The target was the PTS IIA-like nitrogen regulatory protein PtsN.

Target sequence: MKLANLLSPDCTICAAPGNSKKNILEQISVLAANKISTSSAKELLNDLIDREKLSSTGIGKGIAIPHSKIDNTEQPVAVLITTDKAVDFDAIDNKPVDIFFALFVPEDSCQQHLETLASVAKYFSDKDNSKNVRRCTSADQLYRLVANG

Starting antibody Fv, numbered sequentially along each chain: VH: DVQLQESGPSLVKPSQTLSLTCSVTGDSITSDKWSWIRKFPGNRLEYMGYVSYSGRTSYNPSLKSRISITRDTSKNQYYLDLNSVTTEDTATYYCANFALGYWGQGTLVTVSA VL: DIVLTQSPATLSVTPGNSVSLSCRASQSVFFYLHWYQQKSHESPRLLIKAARNRMSGIPSRFSGSGSGTDFTLSINSVETEDFGMYFCQQFILSIFTFGGGTKLEIK

This is the structural model for those sequences.
């Protein structure tokens, strides 16, 4: 699986303020809205919040994979944020989250992206990968690390 | 407390459109996404789709060509239209919120000549 | 398409005994699986959220376990009020599908 096909530099933030669960979802939505013409940032945020209500997308080890569906005329969009402080995210292991990889996928291609979610979870759960990700000091460094890994 | 109530005909002829209403009380329809689910005589459940607070919809691919879910925010209601029904569409139809924590009581719709 | 296969289709049990109901997914759904109970003439009731989290008001004799593709709902010391249908439901990527159900009935 190639994360470079989904992620762009302008949807990558390193060391973002880690204030709250809602604030992180807001930051994700604002970035994604620059790539998604059929939805506003507010609509994208509401979709992420609704998904969290089913269960947290915090998968443990400080990692969350927020996700939602977008219009079939869009291309898939990924957003990568690392935070300066880990955020309470109701993760399954009850530990706070500092790595957020969000995925917005067209309705009709959701089945095709099940492997993408699994690959992202595997990549960030690897101890060496997550260590290197957390050591990044700039968005460009973070993007290059993840896109080339 | 959120309450949902299905209403509509209990009998529909083949090839016609099955139309149901869900009335929501205790919350505004604009504060959530709202679902339709059905249960077949063999006790199988099928998620049919939802309508969002903005009017955007998501449908089960097996129904996509025949289904429409709409809403009327002034009446605090949302609707199911299922076109070109056959006897295989005989089921109990439920309305529910997105998280499927609140369900209506269900309404049996029989498709028969 | 993700298929959820529940087994057994019917489970006959004497009240007081314990049972386990299986739900198997055709692909990994992580822990994004709910369990529902439906008694005769009632609407489905959410029992267990996200594989393991029992909903408020659900008796402690109900528990869920598993992740990935294999999930179990356990009922310790079945009571007469527990008879009915049990469904699993997955929600990965907000794509909702239900299993075929297990009927729990009195032996």
């Amino acid at each position: 699986m190639k994360l470079a096909n989904l992620l762009s530099p302008d949807c990558t933030i390193c060391a973002a303020p880690g204030n709250s669960k809602k604030n992180i979802l807001e930051q994700i939505s604002v970035l994604a809205a620059n790539k998604i013409s059929t939805s506003s940032a507010k609509e994208l945020l509401n979709d992420l919040i609704d998904r969290e209500k089913l269960s947290s997308t915090g998968i443990g080890k400080g990692i969350a994979i927020p996700h939602s569906k977008i219009d079939n005329t869009e291309q898939p969009v990924a957003v990568l944020i690392t935070t300066d402080k880990a955020v309470d995210f109701d993760a399954i292991d009850n530990k706070p989250v500092d790595i957020f990889f969000a995925l917005f996928v067209p309705e009709d291609s959701c089945q095709q992206h099940l492997e993408t979610l699994a690959s992202v979870a595997k990549y960030f759960s690897d101890k060496d990968n997550s260590k290197n990700v957390r050591r990044c000091t700039s968005a460009d460094q973070l993007y290059r690390l993840v896109a080339n890994g | 407390d959120v309450q949902l109530q299905e209403s509509g005909p209990s009998l529909v002829k083949p090839s016609q459109t099955l139309s149901l209403t869900c009335s929501v009380t205790g919350d505004s329809i604009t504060s959530d996404k709202w679902s339709w689910i059905r249960k077949f005589p063999g006790n199988r459940l099928e998620y049919m789709g939802y309508v969002s607070y903005s009017g955007r919809t998501s449908y089960n691919p097996s129904l996509k060509s025949r289904i429409s879910i709409t809403r009327d925010t002034s009446k605090n209601q949302y609707y199911l239209d299922l076109n070109s029904v056959t006897t295989e569409d005989t089921a109990t139809y439920y309305c529910a919120n997105f998280a499927l924590g609140y369900w209506g009581q269900g309404t049996l719709v029989t498709v028969s000549a | 398409d993700i298929v959820l296969t529940q087994s057994p289709a019917t489970l006959s049990v004497t009240p007081g005994n314990s049972v386990s109901l299986s739900c198997r997914a055709s692909q990994s759904v992580f822990f994004y699986l709910h369990w529902y109970q439906q008694k005769s003439h009632e609407s489905p009731r959410l029992l267990i959220k996200a594989a393991r989290n029992r909903m408020s008001g659900i008796p402690s004799r109900f528990s869920g376990s598993g992740s990935g593709t294999d999930f179990t709902l356990s009922i310790n010391s079945v009571e007469t009020e527990d008879f009915g249908m049990y469904f699993c439901q997955q929600f990965i990527l907000s794509i909702f599908t239900f299993g075929g159900g297990t009927k729990l009935e009195i032996k």

All structures and effects on binding described here came from computational prediction, not from experiments.

The first mutant, light-chain F91D, scored above the starting design and became the template. Phe91 had rested against target Arg51, Leu54 and Ser55, whereas Asp91 kept only Leu54. Light-chain Tyr32 now reached target Ser55 and the Ser56 backbone, and heavy-chain Ala99 met target Leu54. The smaller side chain may have let its neighbours settle closer, while its charge probably suited the nearby Arg51.

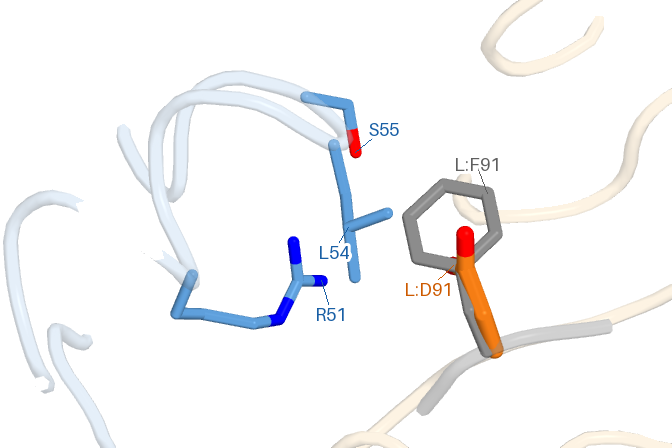
Light-chain F91D, with the old side chain in gray, the new one in orange, and target Arg51, Leu54 and Ser55 in blue. Throughout, dashed lines are the polar contacts of just the one model drawn; the text follows the consensus of the predictions, so the two can differ.

Light-chain Y32E underperformed the template in silico. The tyrosine had lain against target Arg51 and Ser55 and hydrogen-bonded to the Ser56 backbone. Glutamate formed a salt bridge with Arg51 and a hydrogen bond to Ser55, but these apparently did not make up for the lost ring, perhaps because burying a charge costs favorable interactions with water.

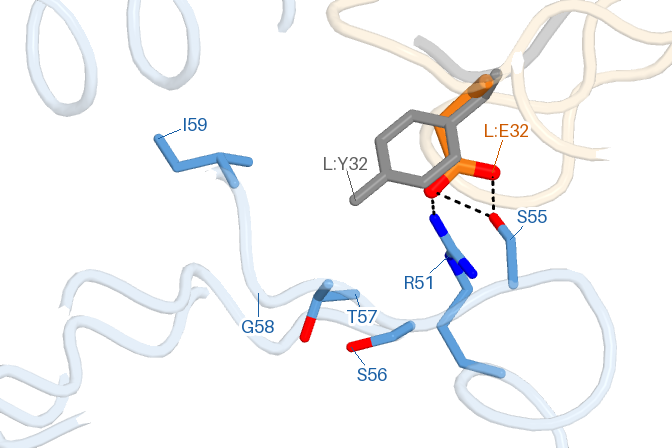
Light-chain Y32E beside target Arg51 and the Ser55 to Ile59 loop.

For light-chain F96Q, the predicted effect was strongly negative. Phe96 had covered target Leu54, and the mutant could not be placed reliably on the target. With no new contacts to inspect, a need for hydrophobic cover over this leucine remained an inference.

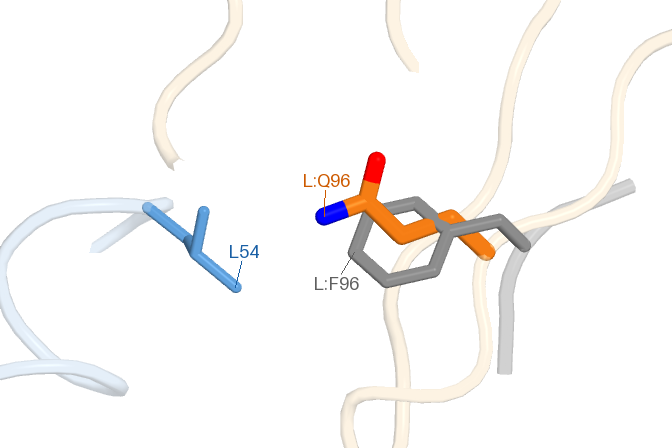
Light-chain F96Q with target Leu54.

Heavy-chain S58K scored far below the template. Serine had hydrogen-bonded to target Lys69 and Glu107, while lysine found no lasting partner. The salt bridges from heavy-chain Lys33 and Lys64 to target Asp50 and Asp108, respectively, also disappeared. A long cation next to target Lys69 plausibly disturbed the seating of the heavy chain.

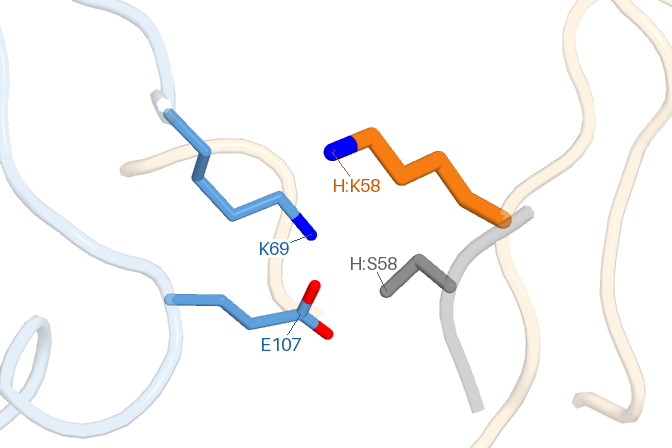
Heavy-chain S58K near target Lys69 and Glu107.

A mutant combining light-chain F30W, N53I and D91N underperformed in silico. Trp30 kept the contacts with target Ile65, Leu117, Ala118 and Ala121 and added Ile59. Position 53 still only grazed target Ile92, and position 91 stayed against target Leu54. Several polar links vanished elsewhere, including the salt bridge from heavy-chain Lys33 to target Asp50, but no single swap could be blamed.

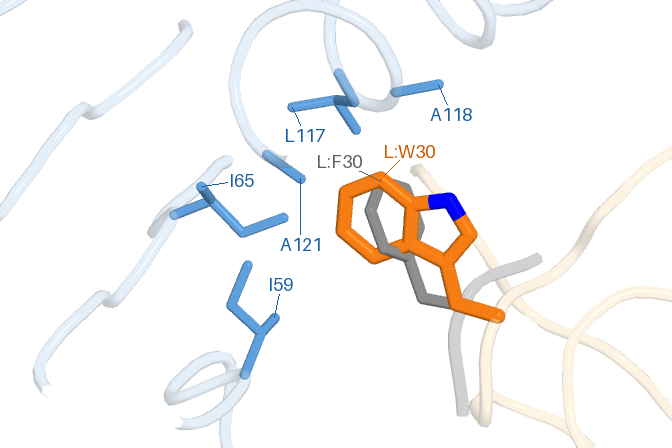
Light-chain F30W among target Ile59, Ile65, Leu117, Ala118 and Ala121.

The light-chain swap Y32K had a large negative predicted effect. Lysine hydrogen-bonded to the side chain and backbone of target Ser55 but gave up the tyrosine's contacts with Arg51 and Ser56. Both charges had now fared poorly here, suggesting that the ring mattered. Repulsion from target Arg51 might explain the heavier penalty for lysine.

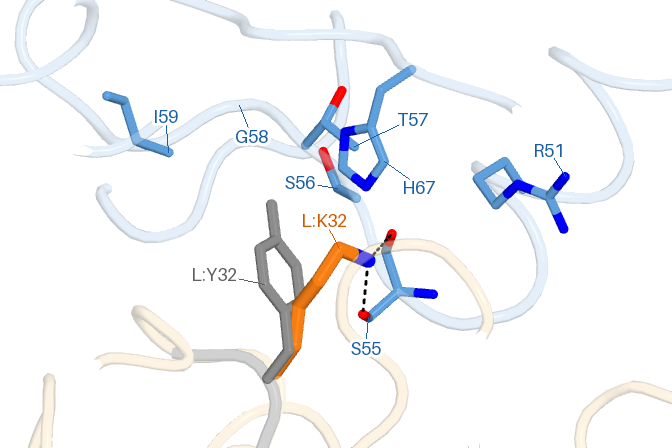
Light-chain Y32K with target Arg51, His67 and the Ser55 to Ile59 loop.

Together, light-chain R52A, D91E and I95P scored far below the template. Arg52 had been in marginal contact with target Ile92, while Asp91 and Ile95 had touched target Leu54 and Cys110, respectively. No dependable binding geometry emerged for the mutant. Proline may have distorted CDR-L3, or the longer glutamate may have crowded it, but the swaps were not tested separately.

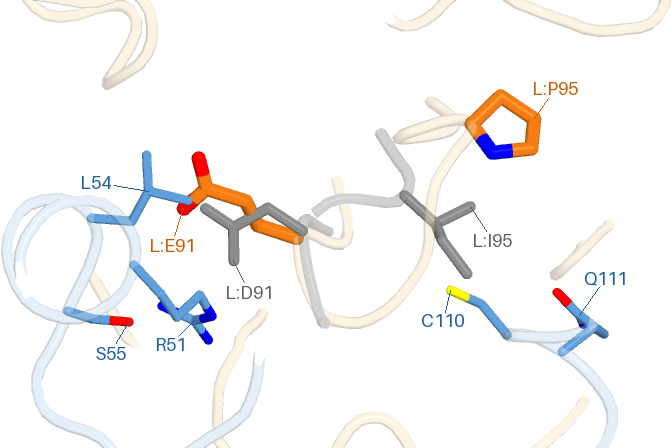
Light-chain D91E and I95P, overlaid on the template's pose, with target Arg51, Leu54, Ser55, Cys110 and Gln111.

Heavy-chain K33R outperformed the template in silico and was carried forward. Like lysine, arginine lay against target Asp50 and formed a salt bridge with it, so the differences were in the surroundings. Heavy-chain Tyr53 gained a hydrogen bond to target Asn46 and contact with Ile49, and heavy-chain Asp32 no longer sat close to the like-charged target Asp50. The broader guanidinium group may have allowed a better local fit.

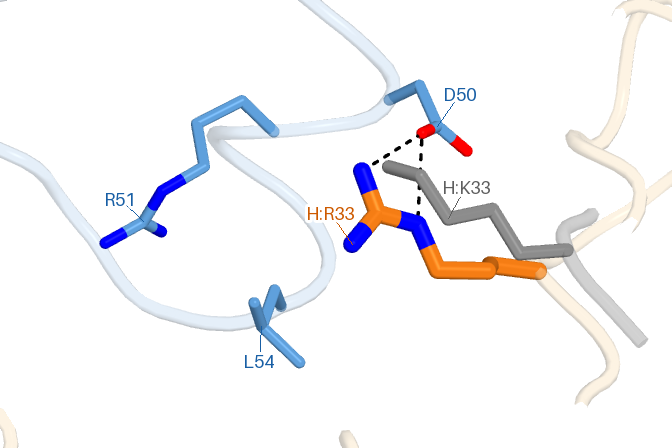
Heavy-chain K33R facing target Asp50, Arg51 and Leu54.

The predicted effect of light-chain Y32F was positive, making this mutant the template. Tyrosine had touched target Ser55 and Ile59 and bonded to the Ser56 backbone, whereas phenylalanine sat against Thr57, Ile65 and His67. Removing the hydroxyl seemingly freed the ring to find a better seat, consistent with the poor showing of both charged replacements. The heavy chain also shifted, losing its recent gains at target Asn46 and Ile49 and bringing its Asp32 back near target Asp50.

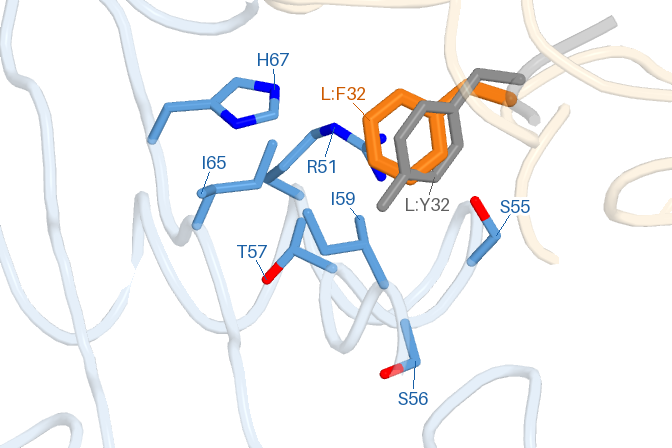
Light-chain Y32F amid target Ser55, Ser56, Thr57, Ile59, Ile65 and His67.

With heavy-chain R33Q, the design scored below the template. Arg33 had still pressed against target Asp50, though by now without a salt bridge, and glutamine only brushed Asp50 and Leu54. A long, positive side chain seemed preferable beside this acidic stretch of helix.

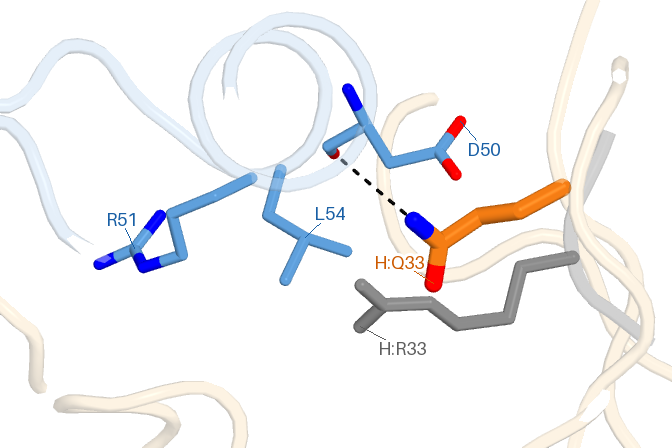
Heavy-chain R33Q alongside target Asp50, Arg51 and Leu54.

Light-chain I95Q scored about level with the template and was not kept. Both side chains touched target Cys110, which suggested that this contact did not require a strictly hydrophobic residue.

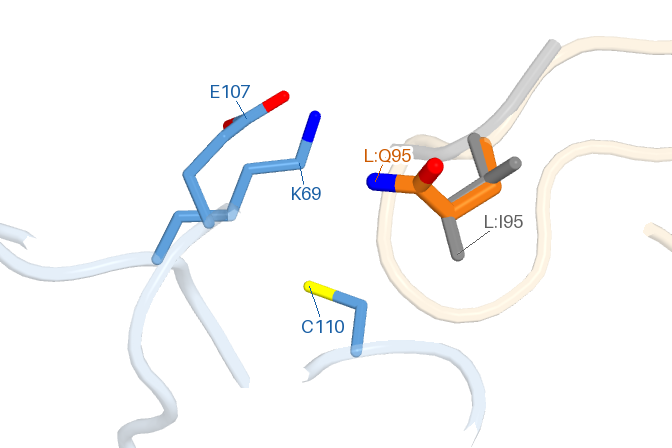
Light-chain I95Q near target Lys69, Glu107 and Cys110.

The mutant carrying light-chain Q27Y, K49T and A50L underperformed by a wide margin in silico. Tyr27 preserved a hydrogen bond to target Gln111 and added packing there and at Leu114 and Glu115, while Leu50 made firmer contact with target Ser55. Thr49, however, lost everything the framework lysine had supplied: hydrogen bonds to the backbone of target Lys53 and Leu54, and packing against Leu54 and Ser55. That loss was a plausible cause, although no mutant isolated it.

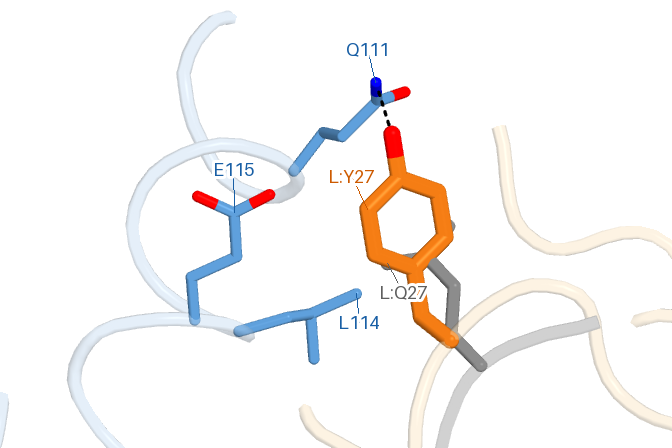
Light-chain Q27Y with target Gln111, Leu114 and Glu115.

Light-chain F30M had an essentially neutral predicted effect, and the template stayed as it was. Methionine retained target Ile65, Leu117 and Ala121 but dropped the ring's contacts with Ile59 and Ala118. This hydrophobic patch appeared to accept a flexible nonpolar chain about as well as an aromatic one.

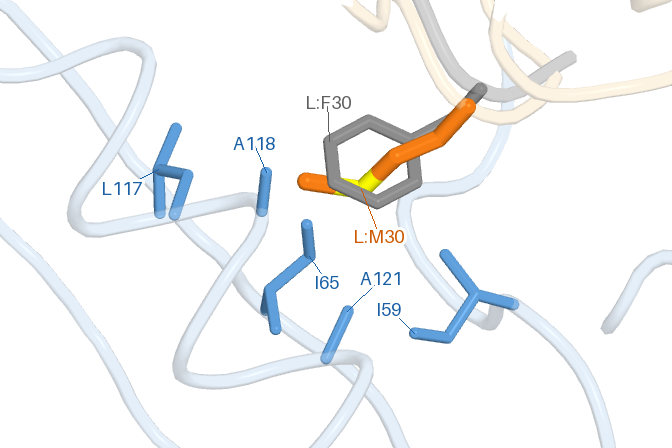
Light-chain F30M among target Ile59, Ile65, Leu117, Ala118 and Ala121.

Heavy-chain Y53R, combined with light-chain F31H and I92L, scored above the template and replaced it. Arg53 traded the tyrosine's hydrogen bonds to target Asp47 and the Glu43 backbone for a salt bridge with Asp50, despite approaching the positive target Lys53. His31 kept the contact with target Ile92 and added Ile59 and a hydrogen bond to the Ser56 backbone. Leu92 held target Leu114 but lost Leu117. Light-chain Phe32 and Asp91 also gained contacts with target Arg51. The new polar pairings may have helped, but the credit belonged to the three swaps jointly.

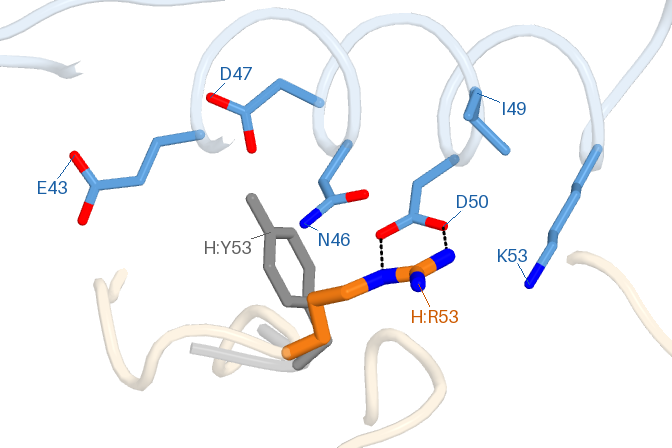
Heavy-chain Y53R along target Glu43, Asn46, Asp47, Ile49, Asp50 and Lys53.

Light-chain S94A performed on a par with the template in silico and was not adopted. Both residues hydrogen-bonded to target Lys69 through their own backbone, which probably explained why the hydroxyl was dispensable.

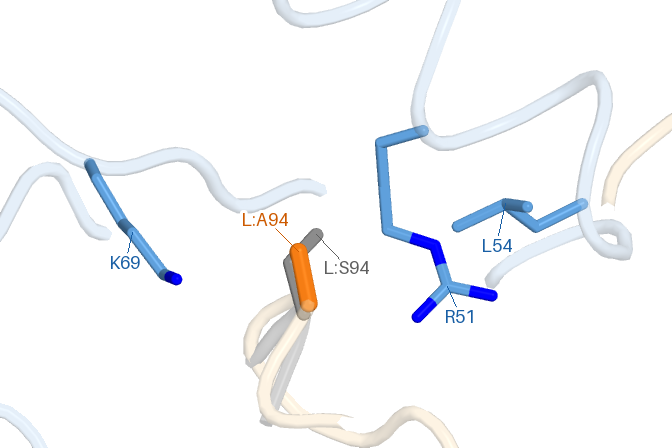
Light-chain S94A with target Arg51, Leu54 and Lys69.

The best design overall carried heavy-chain K33R and Y53R with light-chain F31H, Y32F, F91D and I92L. It scored far above the starting design, and its interface was predicted with confidence.

Final sequence: VH: DVQLQESGPSLVKPSQTLSLTCSVTGDSITSDRWSWIRKFPGNRLEYMGYVSRSGRTSYNPSLKSRISITRDTSKNQYYLDLNSVTTEDTATYYCANFALGYWGQGTLVTVSA VL: DIVLTQSPATLSVTPGNSVSLSCRASQSVFHFLHWYQQKSHESPRLLIKAARNRMSGIPSRFSGSGSGTDFTLSINSVETEDFGMYFCQQDLLSIFTFGGGTKLEIK

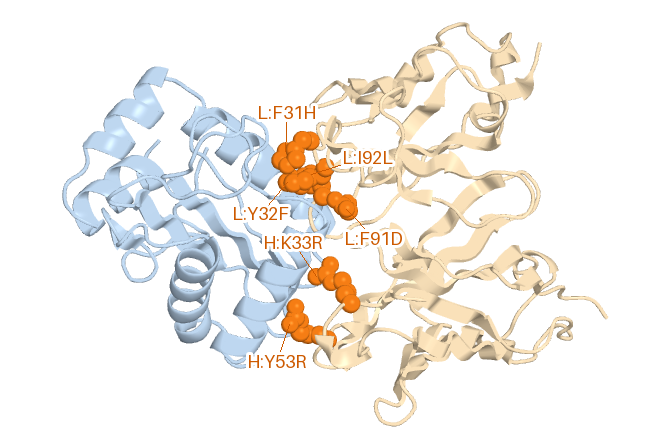
The final complex, with the target in pale blue, the binder in pale orange, and side chains that differ from the start as orange spheres.

Against PtsN, the predictions favored a largely nonpolar light-chain surface bordered by polar links. Light-chain Phe30, Leu92 and Leu93 together covered the target patch around Ile65, Leu114 and Leu117, and light-chain Phe96 covered target Leu54. Light-chain position 32 did best with a plain aromatic ring. Position 91 preferred aspartate to phenylalanine, and the aspartate ultimately formed a salt bridge with target Arg51. Light-chain His31 and Lys49 bonded to the target backbone, though neither was tested alone.

On the heavy chain, the predictions favored a small hydrogen-bonding residue at position 58, beside target Lys69 and Glu107, and positive charge near target Asp50. Arginine was the best residue tried at heavy-chain position 33, although in the final model the salt bridge to Asp50 came from heavy-chain Arg53.

There was room for methionine at light-chain position 30, alanine at 94 and glutamine at 95. The predictions argued against either charge at light-chain position 32, glutamine at light-chain 96 or heavy-chain 33, and lysine at heavy-chain 58. Bulkier residues that added contacts were also disfavored in the combinations where existing polar links were lost.